Nanobody design against a Blautia nucleotidyltransferase domain-containing protein

The nanobody covers a helical surface on its target, a nucleotidyltransferase domain-containing protein from Blautia. Acidic side chains dominate much of this surface, beside a patch of nonpolar and aromatic ones. All structures here are computed, and each change in binding is a prediction from the modelled interface, not a measurement.

Target: MSKLMQDLIEEYVEAIKKIYGSHVRQIILYGSYARGDFRPDSDVDIMILVDMSDLELKAYAQQLSYMTYDFNMDNDLDIKPIAKSEEMESLF

Starting nanobody: QVQLQESGGGLVQAGGSLRLSCAASGSTDIIKSMGWYRQAPGKEREFVATISLVGRTKYADSVKGRFTISRDNAKNTVYLQMNSLKPEDTAVYYCAVKVYNFSPSPGRYRYWGQGTQVTVSS

Backbone model:
């Protein structure tokens, strides 16, 4: 993965942390970028695991959507985020 | 709300150097990128340089190799080191900040400073 793409993903991750704060548990790059078989027009697939209930998570959906749209337009990217609830109690 | 305060402009002879500074205050935790634009008399405002939160830089072709942008995230301050100045660099230099859009309402995505004059004499 190019230095430019690494920097852009890092910038995007910082934006995610500003939205969810200390609730962020893990941010996972997956799909073609994780496998290394991406093309110039490939989606950038990112999963965000957040320590909050499903109901609370919905309250952040618009912030994530607006930030992602703006970031994609600025950088000519196609980041596809998926945010998922992962409450620590529900693991075990 | 982000407020920007520029400093460091002035008069300098061709071949000389200046360092511009711009300190941001207010809602600085939402700052995405910081940068510099310039406007010469009778011309449109043009891009000079930007630097992202992680230090990624971009420069206009006319200043590459002569100008260096940097930022201090702890101080929310962006700098422009201008070397090998030419009369063509004479302009009002504006600090600019882009912020994240986290809202459905159109807020300001970019904030501007008041500008600082740079004059390069031959």
């Amino acid at each position: 993965m190019s230095k430019l793409m690494q920097d852009l993903i890092e910038e995007y991750v910082e934006a995610i942390k500003k939205i969810y704060g200390s609730h962020v548990r893990q941010i996972i790059l997956y799909g073609s970028y994780a496998r290394g078989d991406f093309r110039p027009d490939s989606d950038v697939d990112i999963m965000i695991l957040v320590d909050m209930s499903d109901l609370e998570l919905k309250a952040y959906a618009q912030q994530l959507s607006y930030m992602t749209y703006d970031f994609n337009m600025d950088n000519d990217l196609d980041i596809k985020p998926i945010a998922k609830s992962e409450e620590m109690e529900s693991l075990f | 709300q982000v407020q920007l305060q520029e400093s460091g402009g002035g008069l300098v002879q061709a071949g000389g150097s200046l360092r511009l500074s711009c300190a941001a205050s207010g809602s600085t935790d939402i700052i995405k990128s910081m940068g510099w634009y310039r406007q010469a008399p009778g011309k449109e405002r043009e891009f000079v340089a930007t630097i992202s939160l992680v230090g990624r830089t971009k420069y206009a072709d006319s200043v590459k190799g002569r100008f260096t942008i940097s930022r201090d995230n702890a101080k929310n301050t962006v700098y422009l080191q201008m070397n090998s100045l030419k009369p063509e660099d004479t302009a009002v230099y504006y600090c600019a900040v882009k912020v994240y859009n986290f809202s459905p309402s159109p807020g300001r995505y970019r904030y501007w400073g008041q500008g600082t004059q740079v004059t390069v004499s031959s």

Numbering is sequential along each chain. Initially, the binder's CDR2 lies against target D7, E10, E11 and E14, while CDR1 reaches K18, D70 and D74. CDR3 covers A15, K18, I19, Q63, Y66, M67, D70 and D74.

Trial 1. R56→N, Y100→R and F102→H together send computed binding sharply down. In the starting design, the binder's R56 forms a salt bridge with target E11, Y100 rests on A15 and K18, and F102 contacts K18, I19, Q63 and M67. The variant has no reliable pose. Losing the charge pair or making the aromatic positions more polar could each be responsible.

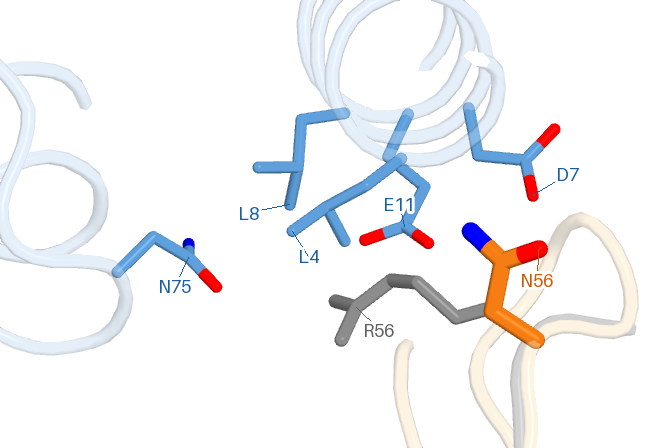
R56→N overlaid on the earlier pose near target D7 and E11, with the old side chain gray, the new one orange and target residues blue. In every panel, a dashed line is a polar contact in that particular model; only those that persist from model to model count as bonds in the text.

Trial 2. I30→N, L53→V and K98→R give a better predicted binder, which becomes the current lead. In CDR1, N30 grazes target K18, where isoleucine had no steady contact. V53 in CDR2 still lies against E14, and R98 in CDR3 keeps the salt bridge to D74. So little changes that the contacts cannot assign the gain.

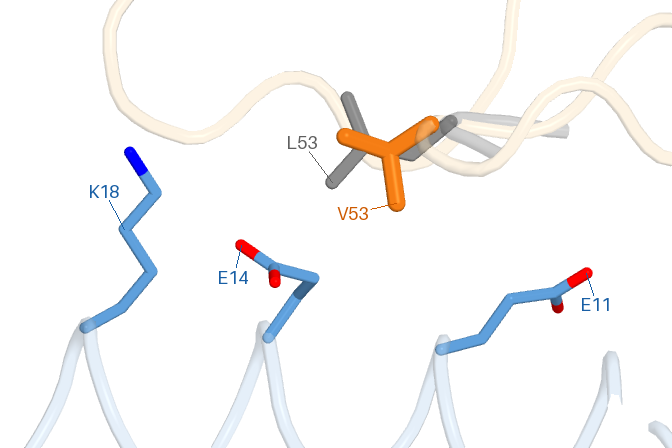
L53→V beside target E11, E14 and K18.

Trial 3. With S52→K, the nanobody is predicted to bind much worse. This CDR2 serine sits against target E11 and hydrogen-bonds to it. Lysine might seem a natural partner for glutamate, yet the model cannot place the variant confidently. The position probably lacks room for a long side chain.

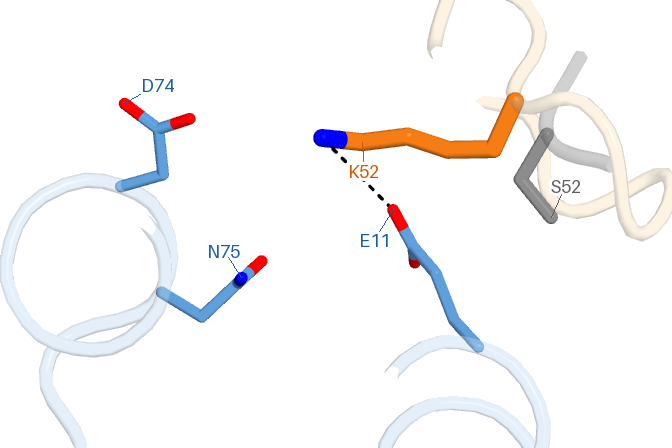
S52→K with target E11, D74 and N75.

Trial 4. R98→K, Y100→N and N101→F make a far poorer predicted binder, with no dependable pose. Lysine at 98 already paired with target D74 in the starting design, so suspicion falls more on the other mutations. They remove the ring that covers A15 and K18, and put bulk where the binder's N101 touches D70 and makes a backbone hydrogen bond with M67.

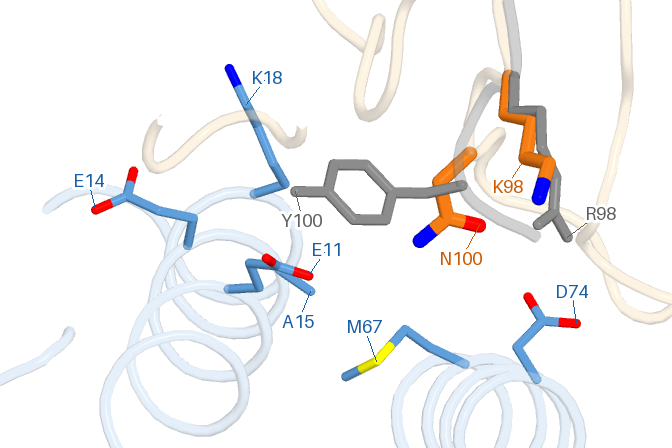
Y100→N and R98→K overlaid on the earlier pose near target A15, K18 and D74.

Trial 5. F102→L lowers computed binding. At this CDR3 position, leucine keeps contact with target I19 and M67 but loses K18 and Q63. Being hydrophobic is apparently not enough, and the broad phenyl ring seems to cover the patch better.

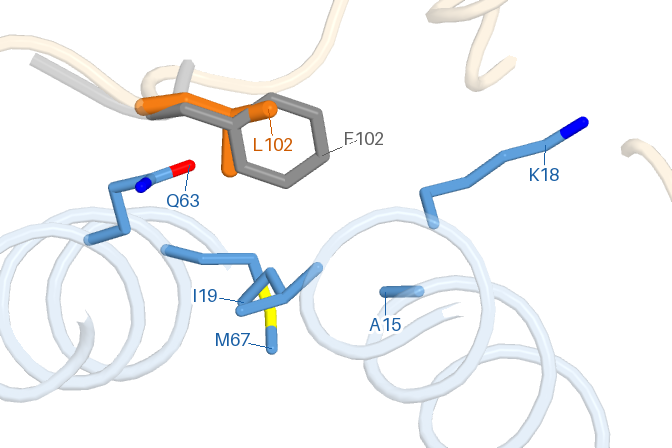
F102→L among target K18, I19, Q63 and M67.

Trial 6. Computed binding goes up with K32→Y, which joins the current lead. The CDR1 lysine formed salt bridges with target D70 and D74. Tyrosine instead hydrogen-bonds to E11 and N75 and lies against E11 and F71, while the binder's R98 settles more closely on D74. A ring with a polar tip appears to suit this spot better than a flexible positive charge, despite the surrounding acids.

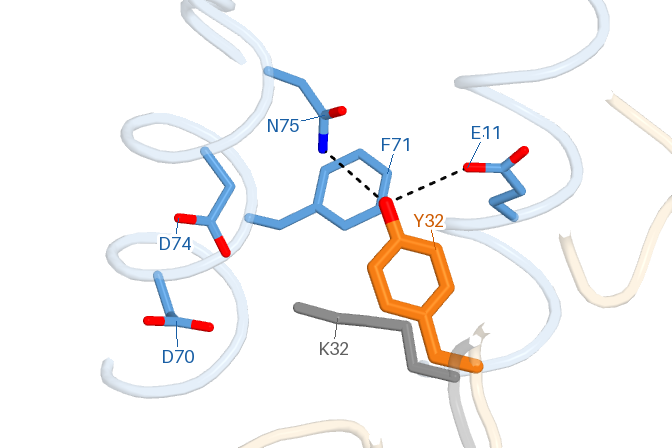
K32→Y with target E11, D70, F71, D74 and N75.

Trial 7. Y100→I, N101→R and F102→V are predicted to bind far worse, and the pose becomes uncertain. In the current lead, Y100 hydrogen-bonds to the backbone of target E11, N101 touches D70, and the rings at 100 and 102 span A15, K18, I19 and M67. Smaller branched side chains probably cover this patch poorly, though the arginine may also contribute.

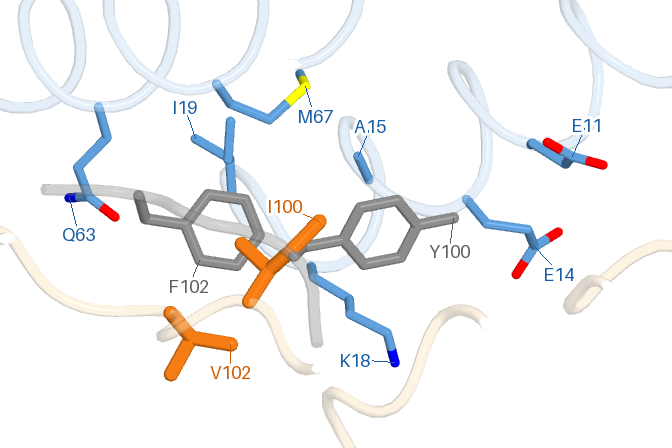
Y100→I and F102→V overlaid on the earlier pose near target A15, K18, I19 and M67.

Trial 8. S52→Q takes computed binding steeply down and leaves no trustworthy pose. Glutamine could in principle replace the serine's hydrogen bond to target E11. Since both a charged and a neutral long side chain fare badly here, size is the likelier problem.

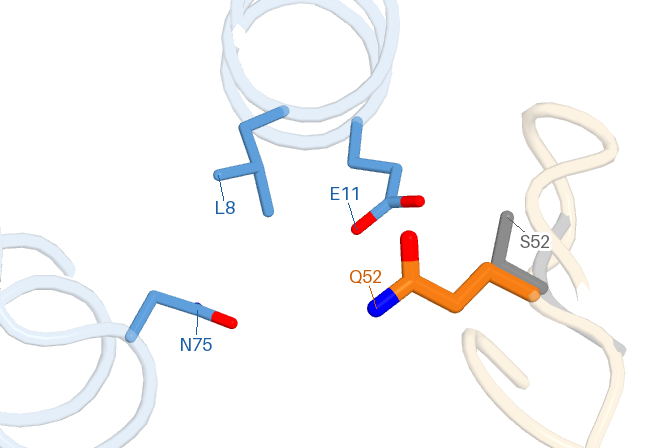
S52→Q overlaid on the earlier pose near target L8, E11 and N75.

Trial 9. Combining N30→E, N101→G and P104→I yields a much poorer predicted binder. In the current lead, N30 only brushes target K18, N101 meets D70 and P104 rests on Y66. Adding glycine and removing proline could both loosen CDR3, but the variant has no settled pose to show whether that is the cause.

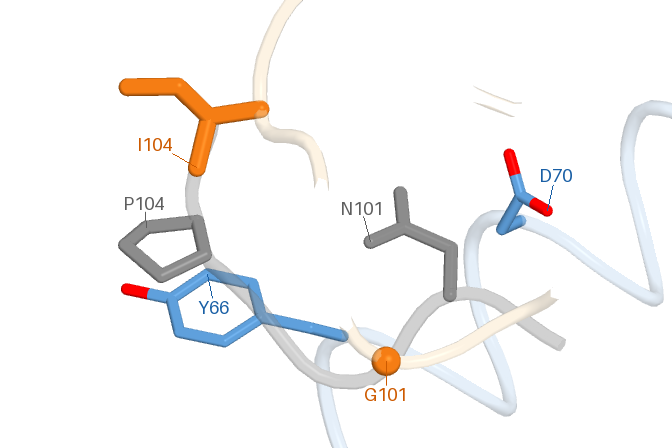
N101→G and P104→I overlaid on the earlier pose near target Y66 and D70.

Trial 10. After D29→Y, V54→Y and P104→F, computed binding falls heavily and no convincing pose emerges. The binder's D29 had a backbone hydrogen bond to target K18, V54 fitted against D7, E10 and E11, and P104 lay on Y66. Large rings may crowd any of these sites.

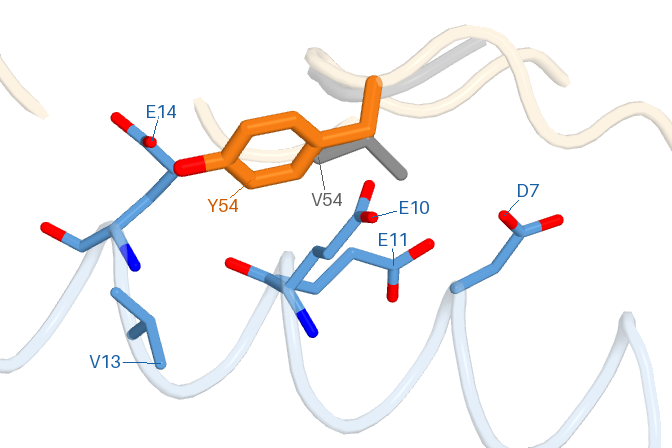
V54→Y overlaid on the earlier pose near target D7, E10, E11 and E14.

Trial 11. V99→L is predicted to bind better and is carried into the current lead. Neither side chain at this CDR3 position touches the target steadily, so contacts do not explain the gain. Leucine may help support the loop between R98 and Y100.

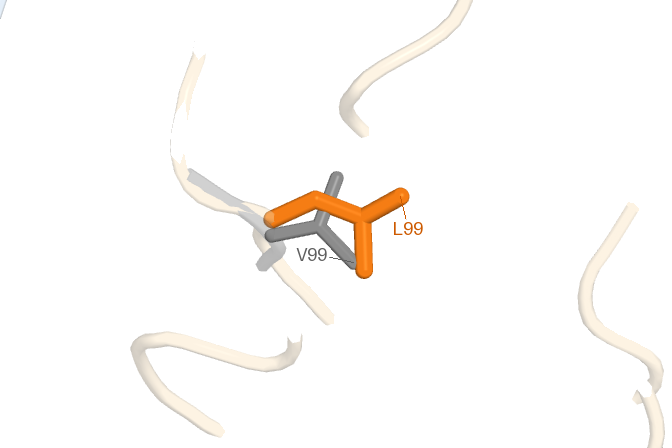
V99→L, with no target residue close enough to be drawn.

Trial 12. Y100→F leaves computed binding essentially unchanged, and the current lead keeps tyrosine. The hydrogen bond to the backbone of target E11 disappears, and the ring contacts E14 and A15 instead of A15 and K18. The ring therefore seems to matter more than its hydroxyl.

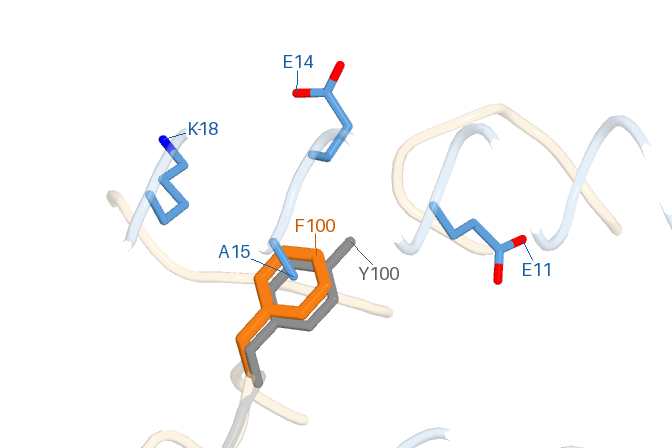
Y100→F beside target E11, E14, A15 and K18.

Trial 13. The variant with V54→N, Y100→D and F102→Y is a far poorer predicted binder and cannot be placed reliably. Asparagine replaces the valine against target D7, E10 and E11, aspartate replaces a ring near acidic E11 and E14, and tyrosine brings a hydroxyl toward I19 and M67. Each adds polarity at a packed site, and their effects cannot be separated.

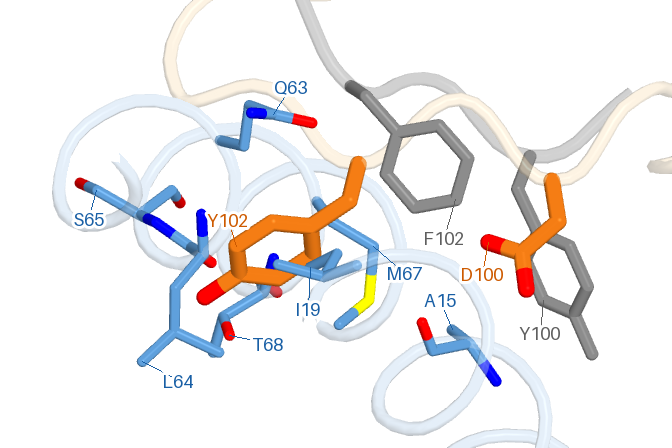
F102→Y and Y100→D overlaid on the earlier pose near target A15, I19, Q63 and M67.

Trial 14. With R110→Q, computed binding goes down. This CDR3 arginine only just reaches target D74, and glutamine makes no steady contact. A new contact between the binder's Y100 and target F71 does not compensate. Positive charge near the acidic surface may help even from the edge of the interface.

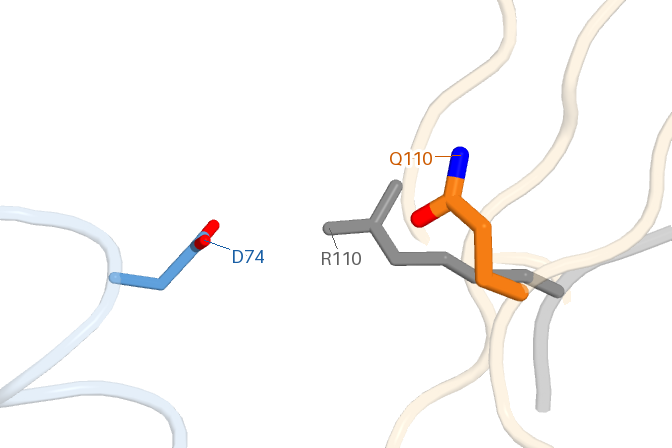
R110→Q near target D74.

Trial 15. Y32→F is predicted to bind much worse. Without the hydroxyl, the hydrogen bonds to target E11 and N75 vanish, and the ring leaves F71 and only skims E11. In contrast to position 100, the hydroxyl here appears to hold the ring in place.

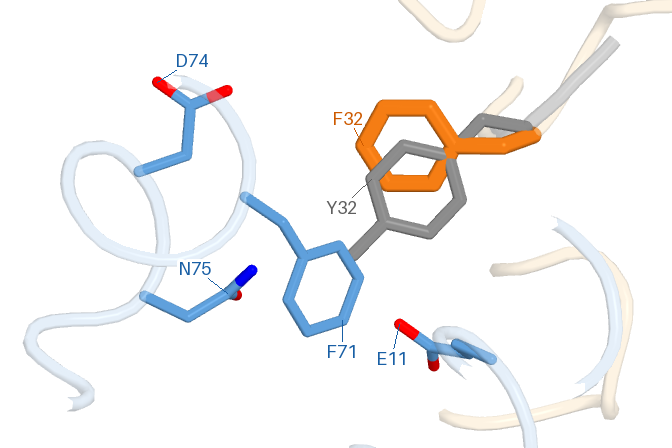
Y32→F with target E11, F71, D74 and N75.

Trial 16. R56→Y causes a large drop in computed binding, with no confident placement of the nanobody. The CDR2 arginine lay along target L4 and D7 and formed a salt bridge with E11. Tyrosine offers neither its charge nor its flexible reach, which probably explains the loss and may bear on trial 1 as well.

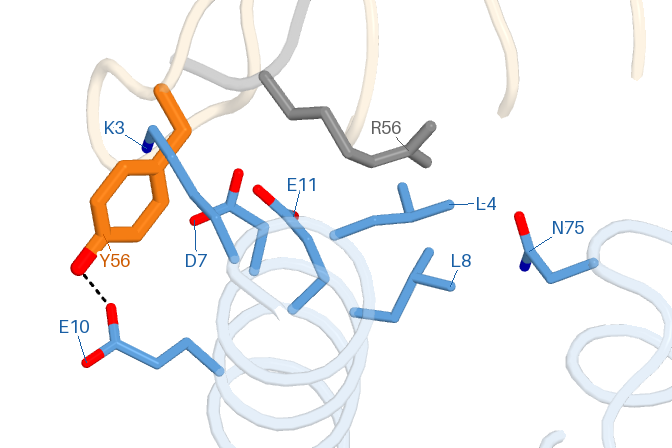
R56→Y near target L4, D7 and E11.

Trial 17. D29→Y, Y100→F and N101→K produce a much poorer predicted binder, again without a dependable pose. Y100→F alone was neutral, which points toward the other mutations or the combination. The binder's D29 and N101 hydrogen-bond through their backbones, to target K18 and M67 respectively, so new side chains might disturb these contacts by reshaping the loops.

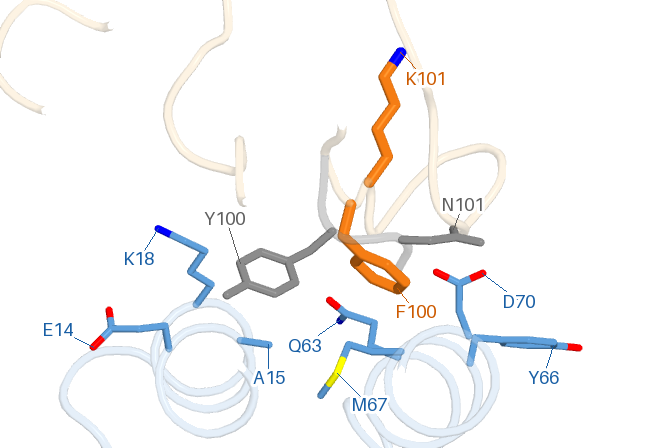
Y100→F and N101→K overlaid on the earlier pose near target A15, K18, M67 and D70.

The best design overall is the one from trial 11, carrying I30→N, K32→Y, L53→V, K98→R and V99→L. It is predicted to bind far better than the starting nanobody, and its interface is modelled with confidence.

Final nanobody: QVQLQESGGGLVQAGGSLRLSCAASGSTDNIYSMGWYRQAPGKEREFVATISVVGRTKYADSVKGRFTISRDNAKNTVYLQMNSLKPEDTAVYYCAVRLYNFSPSPGRYRYWGQGTQVTVSS

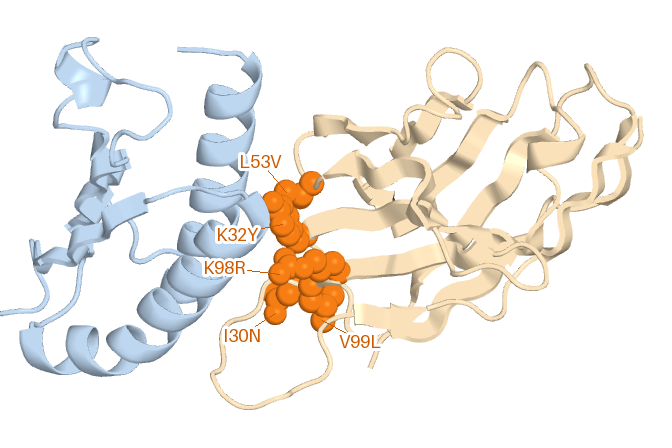
The final complex, with the target pale blue, the binder pale orange and side chains that differ from the start as orange spheres.

The predictions favor a binder that surrounds target E11, using a tyrosine at 32 that also reaches F71 and N75, a small hydrogen-bonding serine at 52, and an arginine at 56. They also favor aromatic rings in CDR3: tyrosine or phenylalanine at 100 over target A15, and phenylalanine at 102 against I19 and M67. Positive charge suits the region around target D70 and D74, with the binder's R98 forming salt bridges and R110 nearby. Leucine is preferred to valine at 99, although it makes no steady contact.

The changes to avoid are lengthening the side chain at 52, removing the hydroxyl at 32, trading the ring at 102 for leucine, and giving up the arginine at 56 or 110. The binder's D29, V54, N101 and P104 are sensible to keep, with less certainty, because they were only ever changed alongside other residues.